# Nanobody mutations against a Mycolicibacterium brumae DUF4242 protein

A glycine just past the end of a helix, with no side chain to shield its backbone, marks this site on the DUF4242 domain-containing protein of Mycolicibacterium brumae. All structures and binding outcomes here were computed, and none was measured.

Target sequence: MTATSYFLVEWYGPELLDRPLDEAVAILDGAASRGTDPVRLMMAVSAPADEVIYGVFAAESGAAVRRVCLSAGCPPDRMVNDIDARVVGAPC

Starting nanobody: DVQLVESGGGLVQPGGSLRLSCAASGRTRGLLIMGWFRQAPGKAREFVVAISRSGDTLDAVSLEGRFTISRDNAKNTVYLQINSLRPEDTAVYYCASYTFLPSGGVDDPEGVKYWGQGTLVTVSS

Predicted starting complex, target first:
């Protein structure tokens, strides 16, 4: 089984804030589902005051995440590979 | 506000190659993604390839890697190299640019914000 890693993607700009976060998530989930890469969006965070959206992805490689993001029409402005993350207090 | 002008179409033999260009002019500052679609006679426009400003690419799986996109950001121009041409590649090829997060993704023509006029590629057997 290929190891799964986590990736932090950042998207910058005021155009992000014209779209509700739920719609952005749906488009990203759709792109991930249509692709051949095993990529899952785990979390999305909007920080409107900073004009940024963050996404945490689980995937086998950063290249796979970039392809999904491009397919969704939101290529990353920045991506941090192989991050470590913990979800606290949510259904786990 | 943005004009996309394709060039490089023409008549080629099967197995040949062709290089298409698309020059963007006008308010090009927001052109994060550019790409190519094609439309064969009697068919809907179909996605071919896309490229981001940073050089990430996505191609349609059915095209088996025969189509290569590249981008020159200084010239606001994208190029489409088409190799191993087949008669079924005969189509009008359209340059496209997109809104951010287009509904249905980059392979949905409804999400395209600006289209070029098209350039005809004919592959004769």
């Amino acid at each position: 089984m290929t190891a799964t890693s986590y990736f932090l993607v950042e998207w910058y700009g005021p155009e992000l804030l014209d779209r509700p976060l739920d719609e952005a998530v749906a488009i990203l989930d759709g792109a991930a589902s249509r692709g051949t890469d095993p990529v899952r969006l785990m979390m999305a965070v909007s920080a409107p005051a900073d004009e940024v959206i963050y996404g945490v992805f689980a995937a086998e490689s950063g290249a796979a995440v970039r392809r999904v993001c491009l397919s969704a029409g939101c290529p990353p402005d920045r991506m941090v590979n192989d991050i470590d993350a913990r979800v606290v207090g949510a259904p786990c | 506000d943005v004009q996309l002008v394709e060039s490089g179409g023409g008549l080629v033999q099967p197995g040949g190659s062709l290089r298409l260009s698309c020059a963007a002019s006008g308010r090009t500052r927001g052109l994060l993604i550019m790409g190519w679609f094609r439309q064969a006679p009697g068919k809907a426009r179909e996605f071919v390839v896309a490229i981001s400003r940073s050089g990430d690419t996505l191609d349609a799986v059915s095209l088996e890697g025969r189509f290569t996109i590249s981008r020159d950001n200084a010239k606001n121009t994208v190029y489409l190299q088409i190799n191993s041409l087949r008669p079924e590649d005969t189509a009008v090829y359209y340059c496209a640019s997109y809104t951010f997060l287009p509904s249905g993704g980059v392979d949905d023509p409804e999400g395209v914000k600006y289209w070029g006029q098209g350039t005809l590629v004919t592959v004769s057997s």

Numbering runs sequentially along each chain, without an antibody scheme. The binder's CDR3 initially lay against that glycine, target G73, and reached toward L16 and I27, while CDR2 met the helix carrying R66, L70 and S71. Each mutant was compared with the parent sequence, the best design up to that point. Mutations were always in the binder.

## 1. Positions 100 and 102

This CDR3 mutant combined F to Y at position 100 with P to V at position 102. F100 had rested against target W11, E15, L16 and C74, and P102 against G73. The result was a predicted gain, and the pair was carried forward.

Y100 kept E15 and L16 and formed a backbone hydrogen bond to target R19, while binder L101 lost its own. V102 made a backbone hydrogen bond with target A72, plausibly because valine has the amide hydrogen that proline lacks. Neither mutation was tested alone.

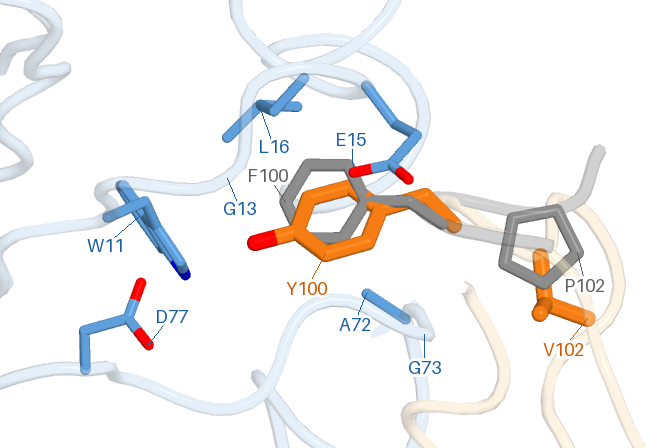
F to Y at position 100 and P to V at position 102 near target W11, E15, L16, A72 and G73, with old side chains gray, new ones orange and target residues blue. In every panel, a dashed line is a polar contact in that particular model; the text goes by what most predictions agree on, which may be fewer bonds.

## 2. Positions 52 and 56

In CDR2, S to T at position 52 accompanied D to I at position 56. S52 had touched target P75, and D56 had formed a salt bridge with R66. Computed binding went down sharply.

The mutant could not be placed reliably on the target. Losing the charge pair or crowding the loop with branched side chains might have been responsible.

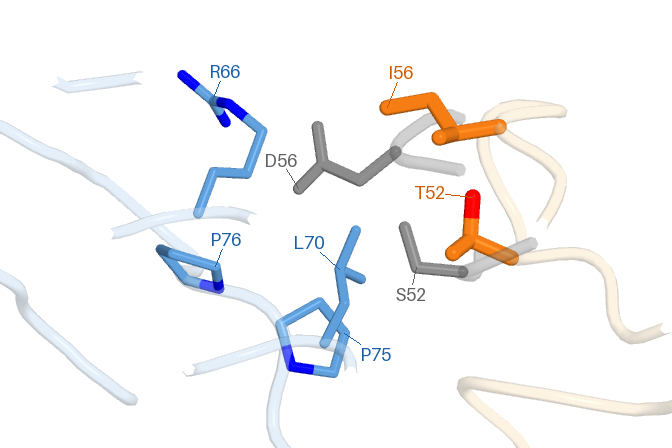
S to T at position 52 and D to I at position 56 near target R66, L70 and P75.

## 3. Positions 100 and 104

Y to Q at position 100 came with G to D at position 104. Y100 had lain against target E15 and L16, whereas G104 only grazed R34. The pair was expected to hurt binding.

Q100 merely brushed R19 and G73, D104 gained no salt bridge, and binder L101 lost its hydrogen bond with G73. Polar glutamine probably covered this patch less well than a ring.

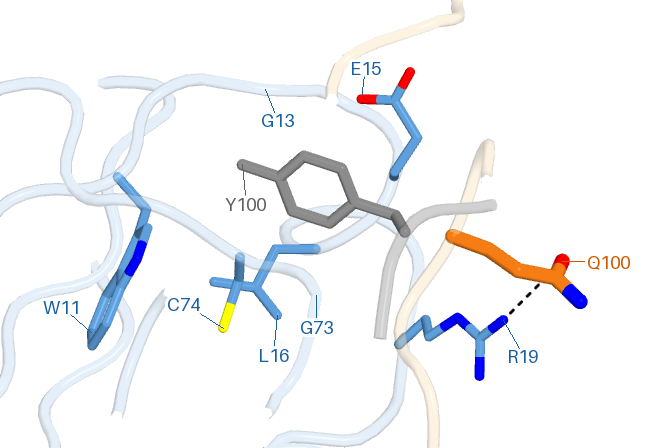
Y to Q at position 100 near target E15, L16, R19 and G73.

## 4. Positions 30 and 106

The mutations were G to I at position 30 in CDR1 and V to L at position 106 in CDR3. G30 had no steady contact, while V106 packed against target S71 and shared a backbone hydrogen bond with it. This mutant was inferior by the score.

I30 grazed E15. L106 reached L70 but lost the hydrogen bond, and binder L58 lost target R67. Leucine's shape may have displaced the backbone.

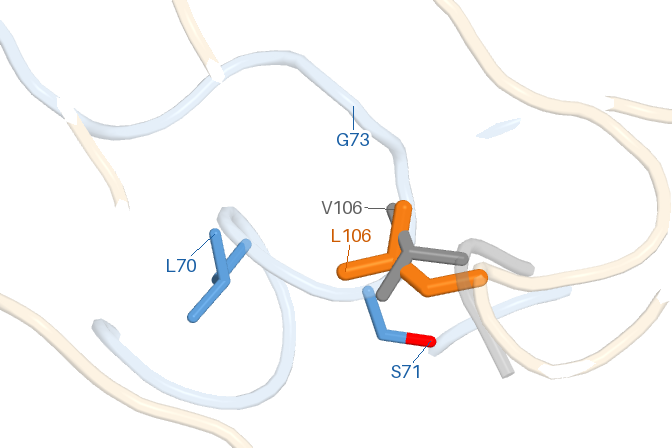
V to L at position 106 near target L70, S71 and G73.

## 5. Position 58

L to Y at position 58 replaced a CDR2 leucine lying across target R67, L70 and S71. A predicted loss followed.

Y58 retained L70 and S71 but not R67, suggesting that a flat ring fitted this helix face less well than leucine.

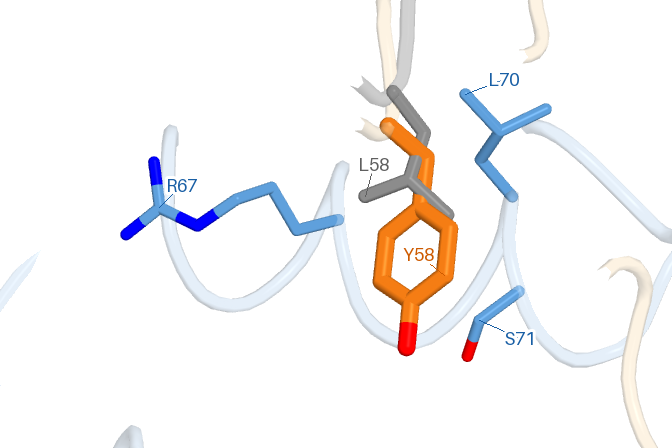
L to Y at position 58 near target R67, L70 and S71.

## 6. Positions 56 and 100

D to S at position 56 was paired with Y to I at position 100. D56 had bridged to target R66, and Y100 had covered E15 and L16. Computed binding held about level, so the parent sequence stayed.

S56 lost the salt bridge and only skimmed L70. I100 kept tyrosine's contacts and added C74, while binder L101 reached E23. Either the bridge mattered little or the extra packing offset its loss.

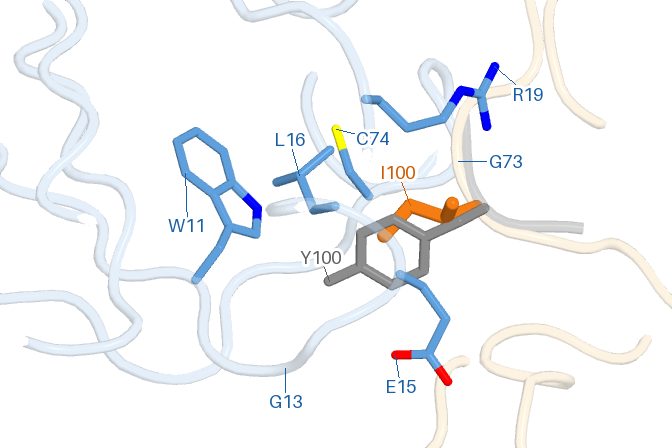
Y to I at position 100 near target E15, L16, R19 and C74.

## 7. Positions 103 and 106

This mutant carried S to P at position 103 and V to I at position 106. S103 had touched target I27 and made a backbone hydrogen bond to R34, and V106 had sat on S71. The mutations were expected to help, and both entered the parent sequence.

P103 preserved serine's contacts and may have stiffened the loop. I106 reached L70 while keeping the S71 hydrogen bond, perhaps because isoleucine branches near the backbone as valine does.

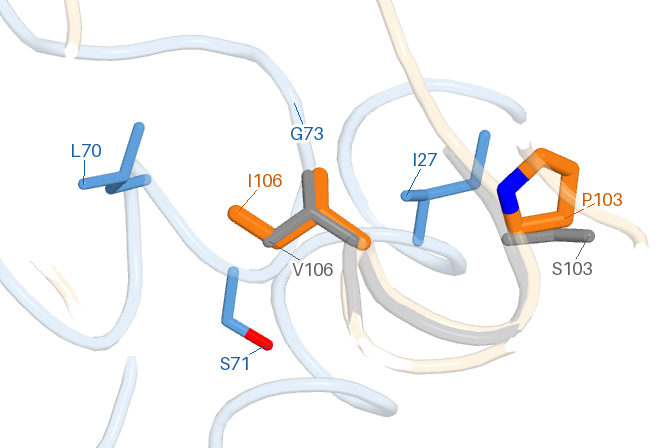
S to P at position 103 and V to I at position 106 near target I27, L70 and S71.

## 8. Position 33

I to V at position 33 shortened a CDR1 side chain that met target L70, G73 and P75. The mutant was about equal by the score and was not adopted.

V33 gave up only G73, so that contact apparently contributed little.

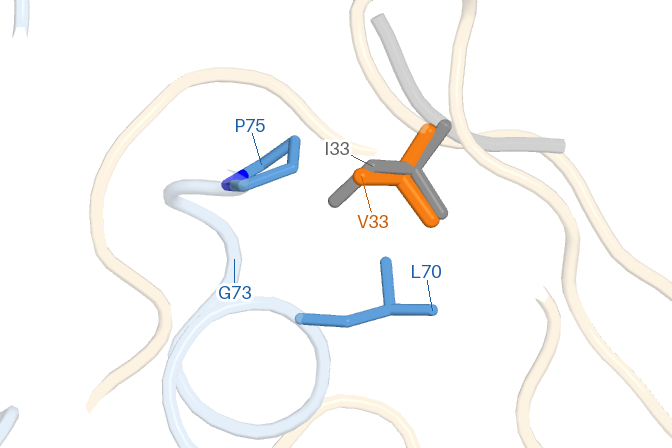
I to V at position 33 near target L70, G73 and P75.

## 9. Positions 103 and 111

P to S at position 103 was combined with G to A at position 111, also in CDR3. P103 had engaged target I27 and R34, while G111 had no stable contact. Computed binding went down.

S103 made the same contacts and A111 added none, leaving the loss unexplained. Altered loop conformation at either position was a possibility.

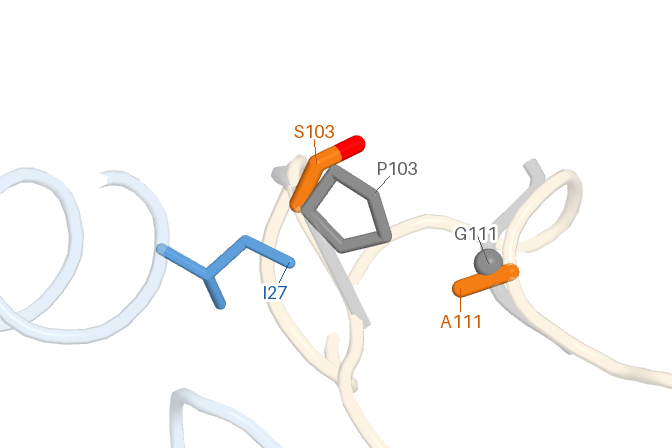
P to S at position 103 and G to A at position 111, with target I27.

## 10. Position 30

G to N at position 30 added a polar side chain where glycine had no lasting target contact. Neither gain nor loss was predicted, and the parent sequence remained.

N30 only brushed target E15, probably too lightly to matter.

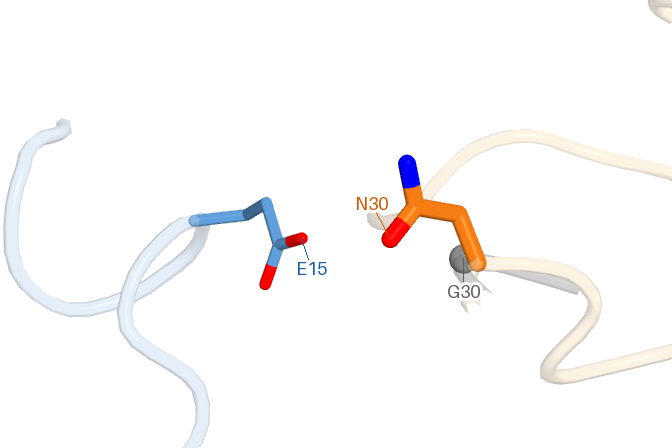
G to N at position 30 near target E15.

## 11. Position 32

L to P at position 32 changed a CDR1 residue with no steady hold on the target. This mutant was superior by the score and became the parent sequence.

P32 just grazed target P75, but binder L101 gained E23. The benefit was probably indirect, with proline shaping CDR1 and the neighbouring CDR3.

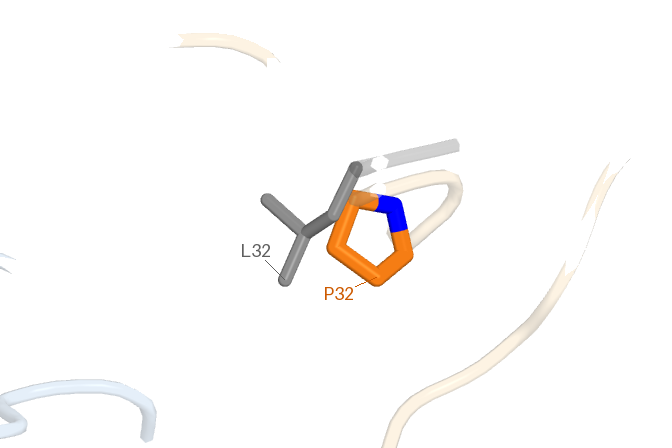
L to P at position 32, with no target residue close enough to draw.

## 12. Positions 56 and 103

D to E at position 56 went with P to F at position 103. D56 had paired with target R66, and P103 with I27 and R34. The predicted loss was large.

E56 kept the salt bridge. F103 still touched I27 but lost the R34 hydrogen bond, and binder L101 lost E23. The bulky ring may have shifted CDR3, although the longer acid could also have contributed.

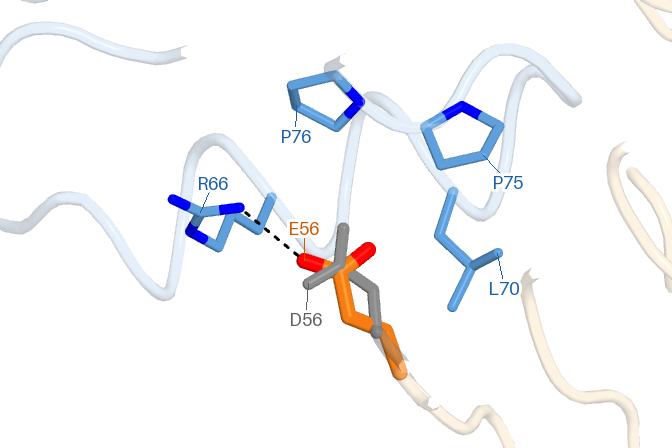
D to E at position 56 near target R66, L70 and P75.

## 13. Position 29

R to S at position 29 removed a CDR1 charge that had no regular target partner. Computed binding was essentially unchanged, and the mutation was not kept.

S29 likewise stayed clear of the target, consistent with a position outside the interface.

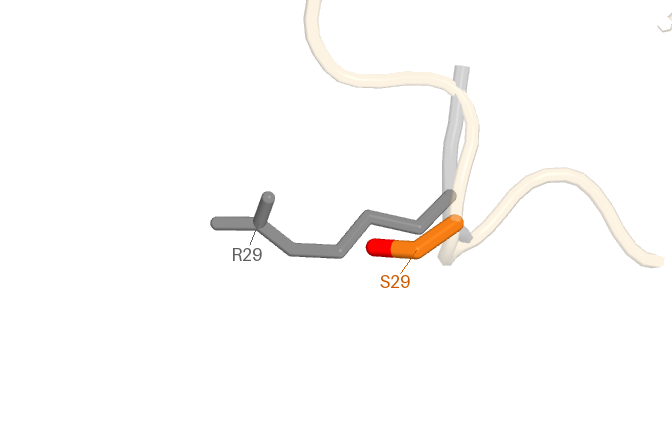
R to S at position 29, with no target residue within drawing range.

## 14. Positions 30 and 106

G to N at position 30 was joined by I to V at position 106. G30 now skimmed target E15, and I106 covered L70 and S71. The pair was expected neither to help nor to hurt, leaving the parent sequence in place.

N30 hydrogen-bonded to E15, while V106 lost L70 but kept its S71 bond. The effects may have cancelled, or both may have been small.

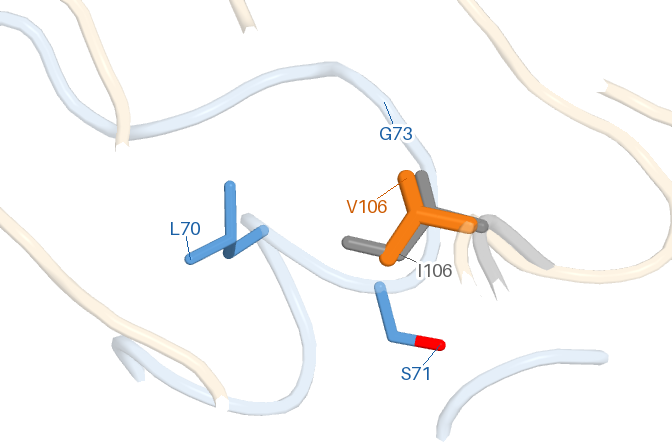
I to V at position 106 near target L70 and S71.

## 15. Positions 56 and 102

D to E at position 56 was combined with V to T at position 102. D56 had bridged to target R66, while V102 had bonded with A72 and rested on G73. The mutant was far inferior by the score.

The salt bridge and A72 bond survived, but T102 lost G73 and binder L101 lost E23. A hydroxyl may have suited this spot less than a methyl. However, E56 appeared in mutant 12 too and could have contributed to both predicted losses.

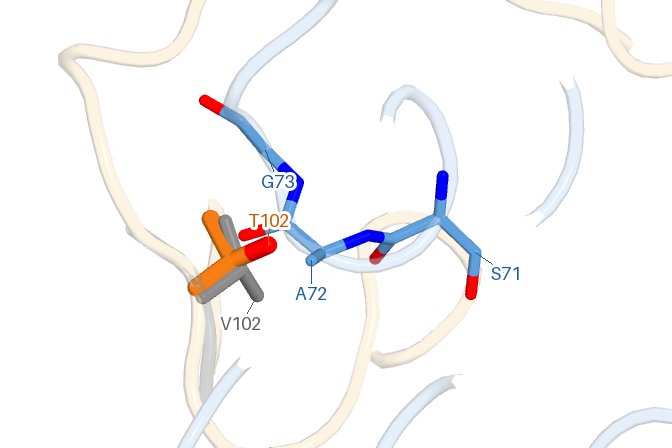
V to T at position 102 near target S71, A72 and G73.

## 16. Positions 101 and 103

L to Y at position 101 came with P to M at position 103. L101 had nestled among target L16, R19, E23, A24, I27 and C74, and P103 had met I27 and R34. Computed binding fell.

Y101 gained a hydrogen bond to the L16 backbone but lost E23. M103 lost R34 and only brushed I27, and binder Y100 lost its R19 bond. The larger side chains probably unsettled the loop.

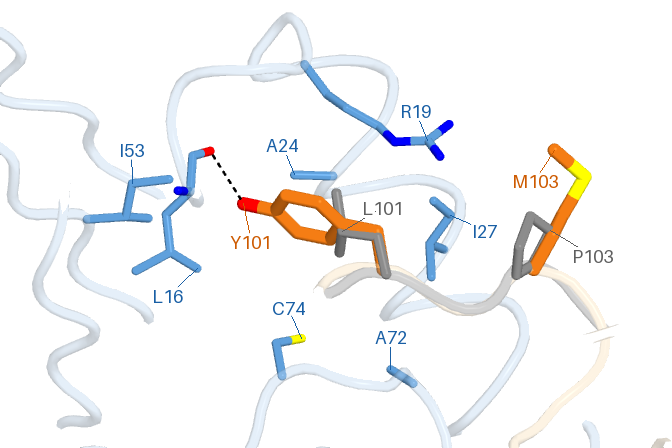
L to Y at position 101 and P to M at position 103 near target L16, R19, A24, I27 and C74.

## The resulting design

Mutant 11 was best overall, a large predicted gain over the start, with a moderately confident modelled interface. It carried P32, Y100, V102, P103 and I106.

Final sequence: DVQLVESGGGLVQPGGSLRLSCAASGRTRGLPIMGWFRQAPGKAREFVVAISRSGDTLDAVSLEGRFTISRDNAKNTVYLQINSLRPEDTAVYYCASYTYLVPGGIDDPEGVKYWGQGTLVTVSS

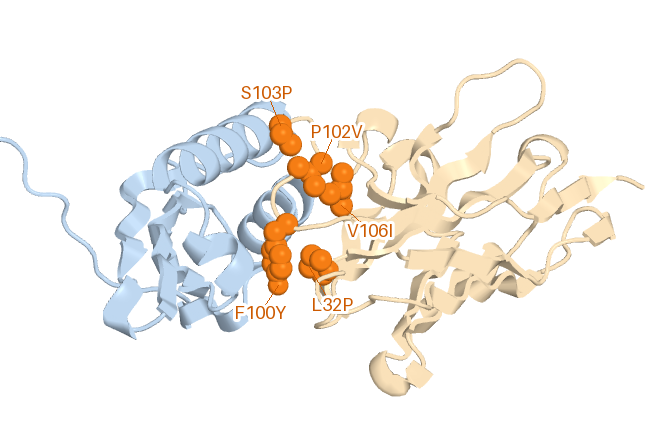
The whole final complex, with the target pale blue, the binder pale orange and side chains differing from the start as orange spheres.

## What this target wants

The predictions favored an interface carried by CDR3, with binder L101 in the largely nonpolar pocket around target L16, A24, I27 and C74. They supported tyrosine or possibly isoleucine at binder position 100, valine at 102, proline at 103 and isoleucine or valine at 106, preserving backbone hydrogen bonds with target R19, R34, S71, A72 and G73.

Elsewhere in the binder, they favored proline at 32, isoleucine or valine at 33 and leucine at 58. Retaining S52 and D56 was the cautious choice, although the salt bridge to target R66 was not shown to be essential.

The clearest substitution to avoid was tyrosine at 58. Glutamate at 56, glutamine at 100, tyrosine at 101, threonine at 102, bulky residues at 103 and leucine at 106 also accompanied predicted losses, but only in double mutants.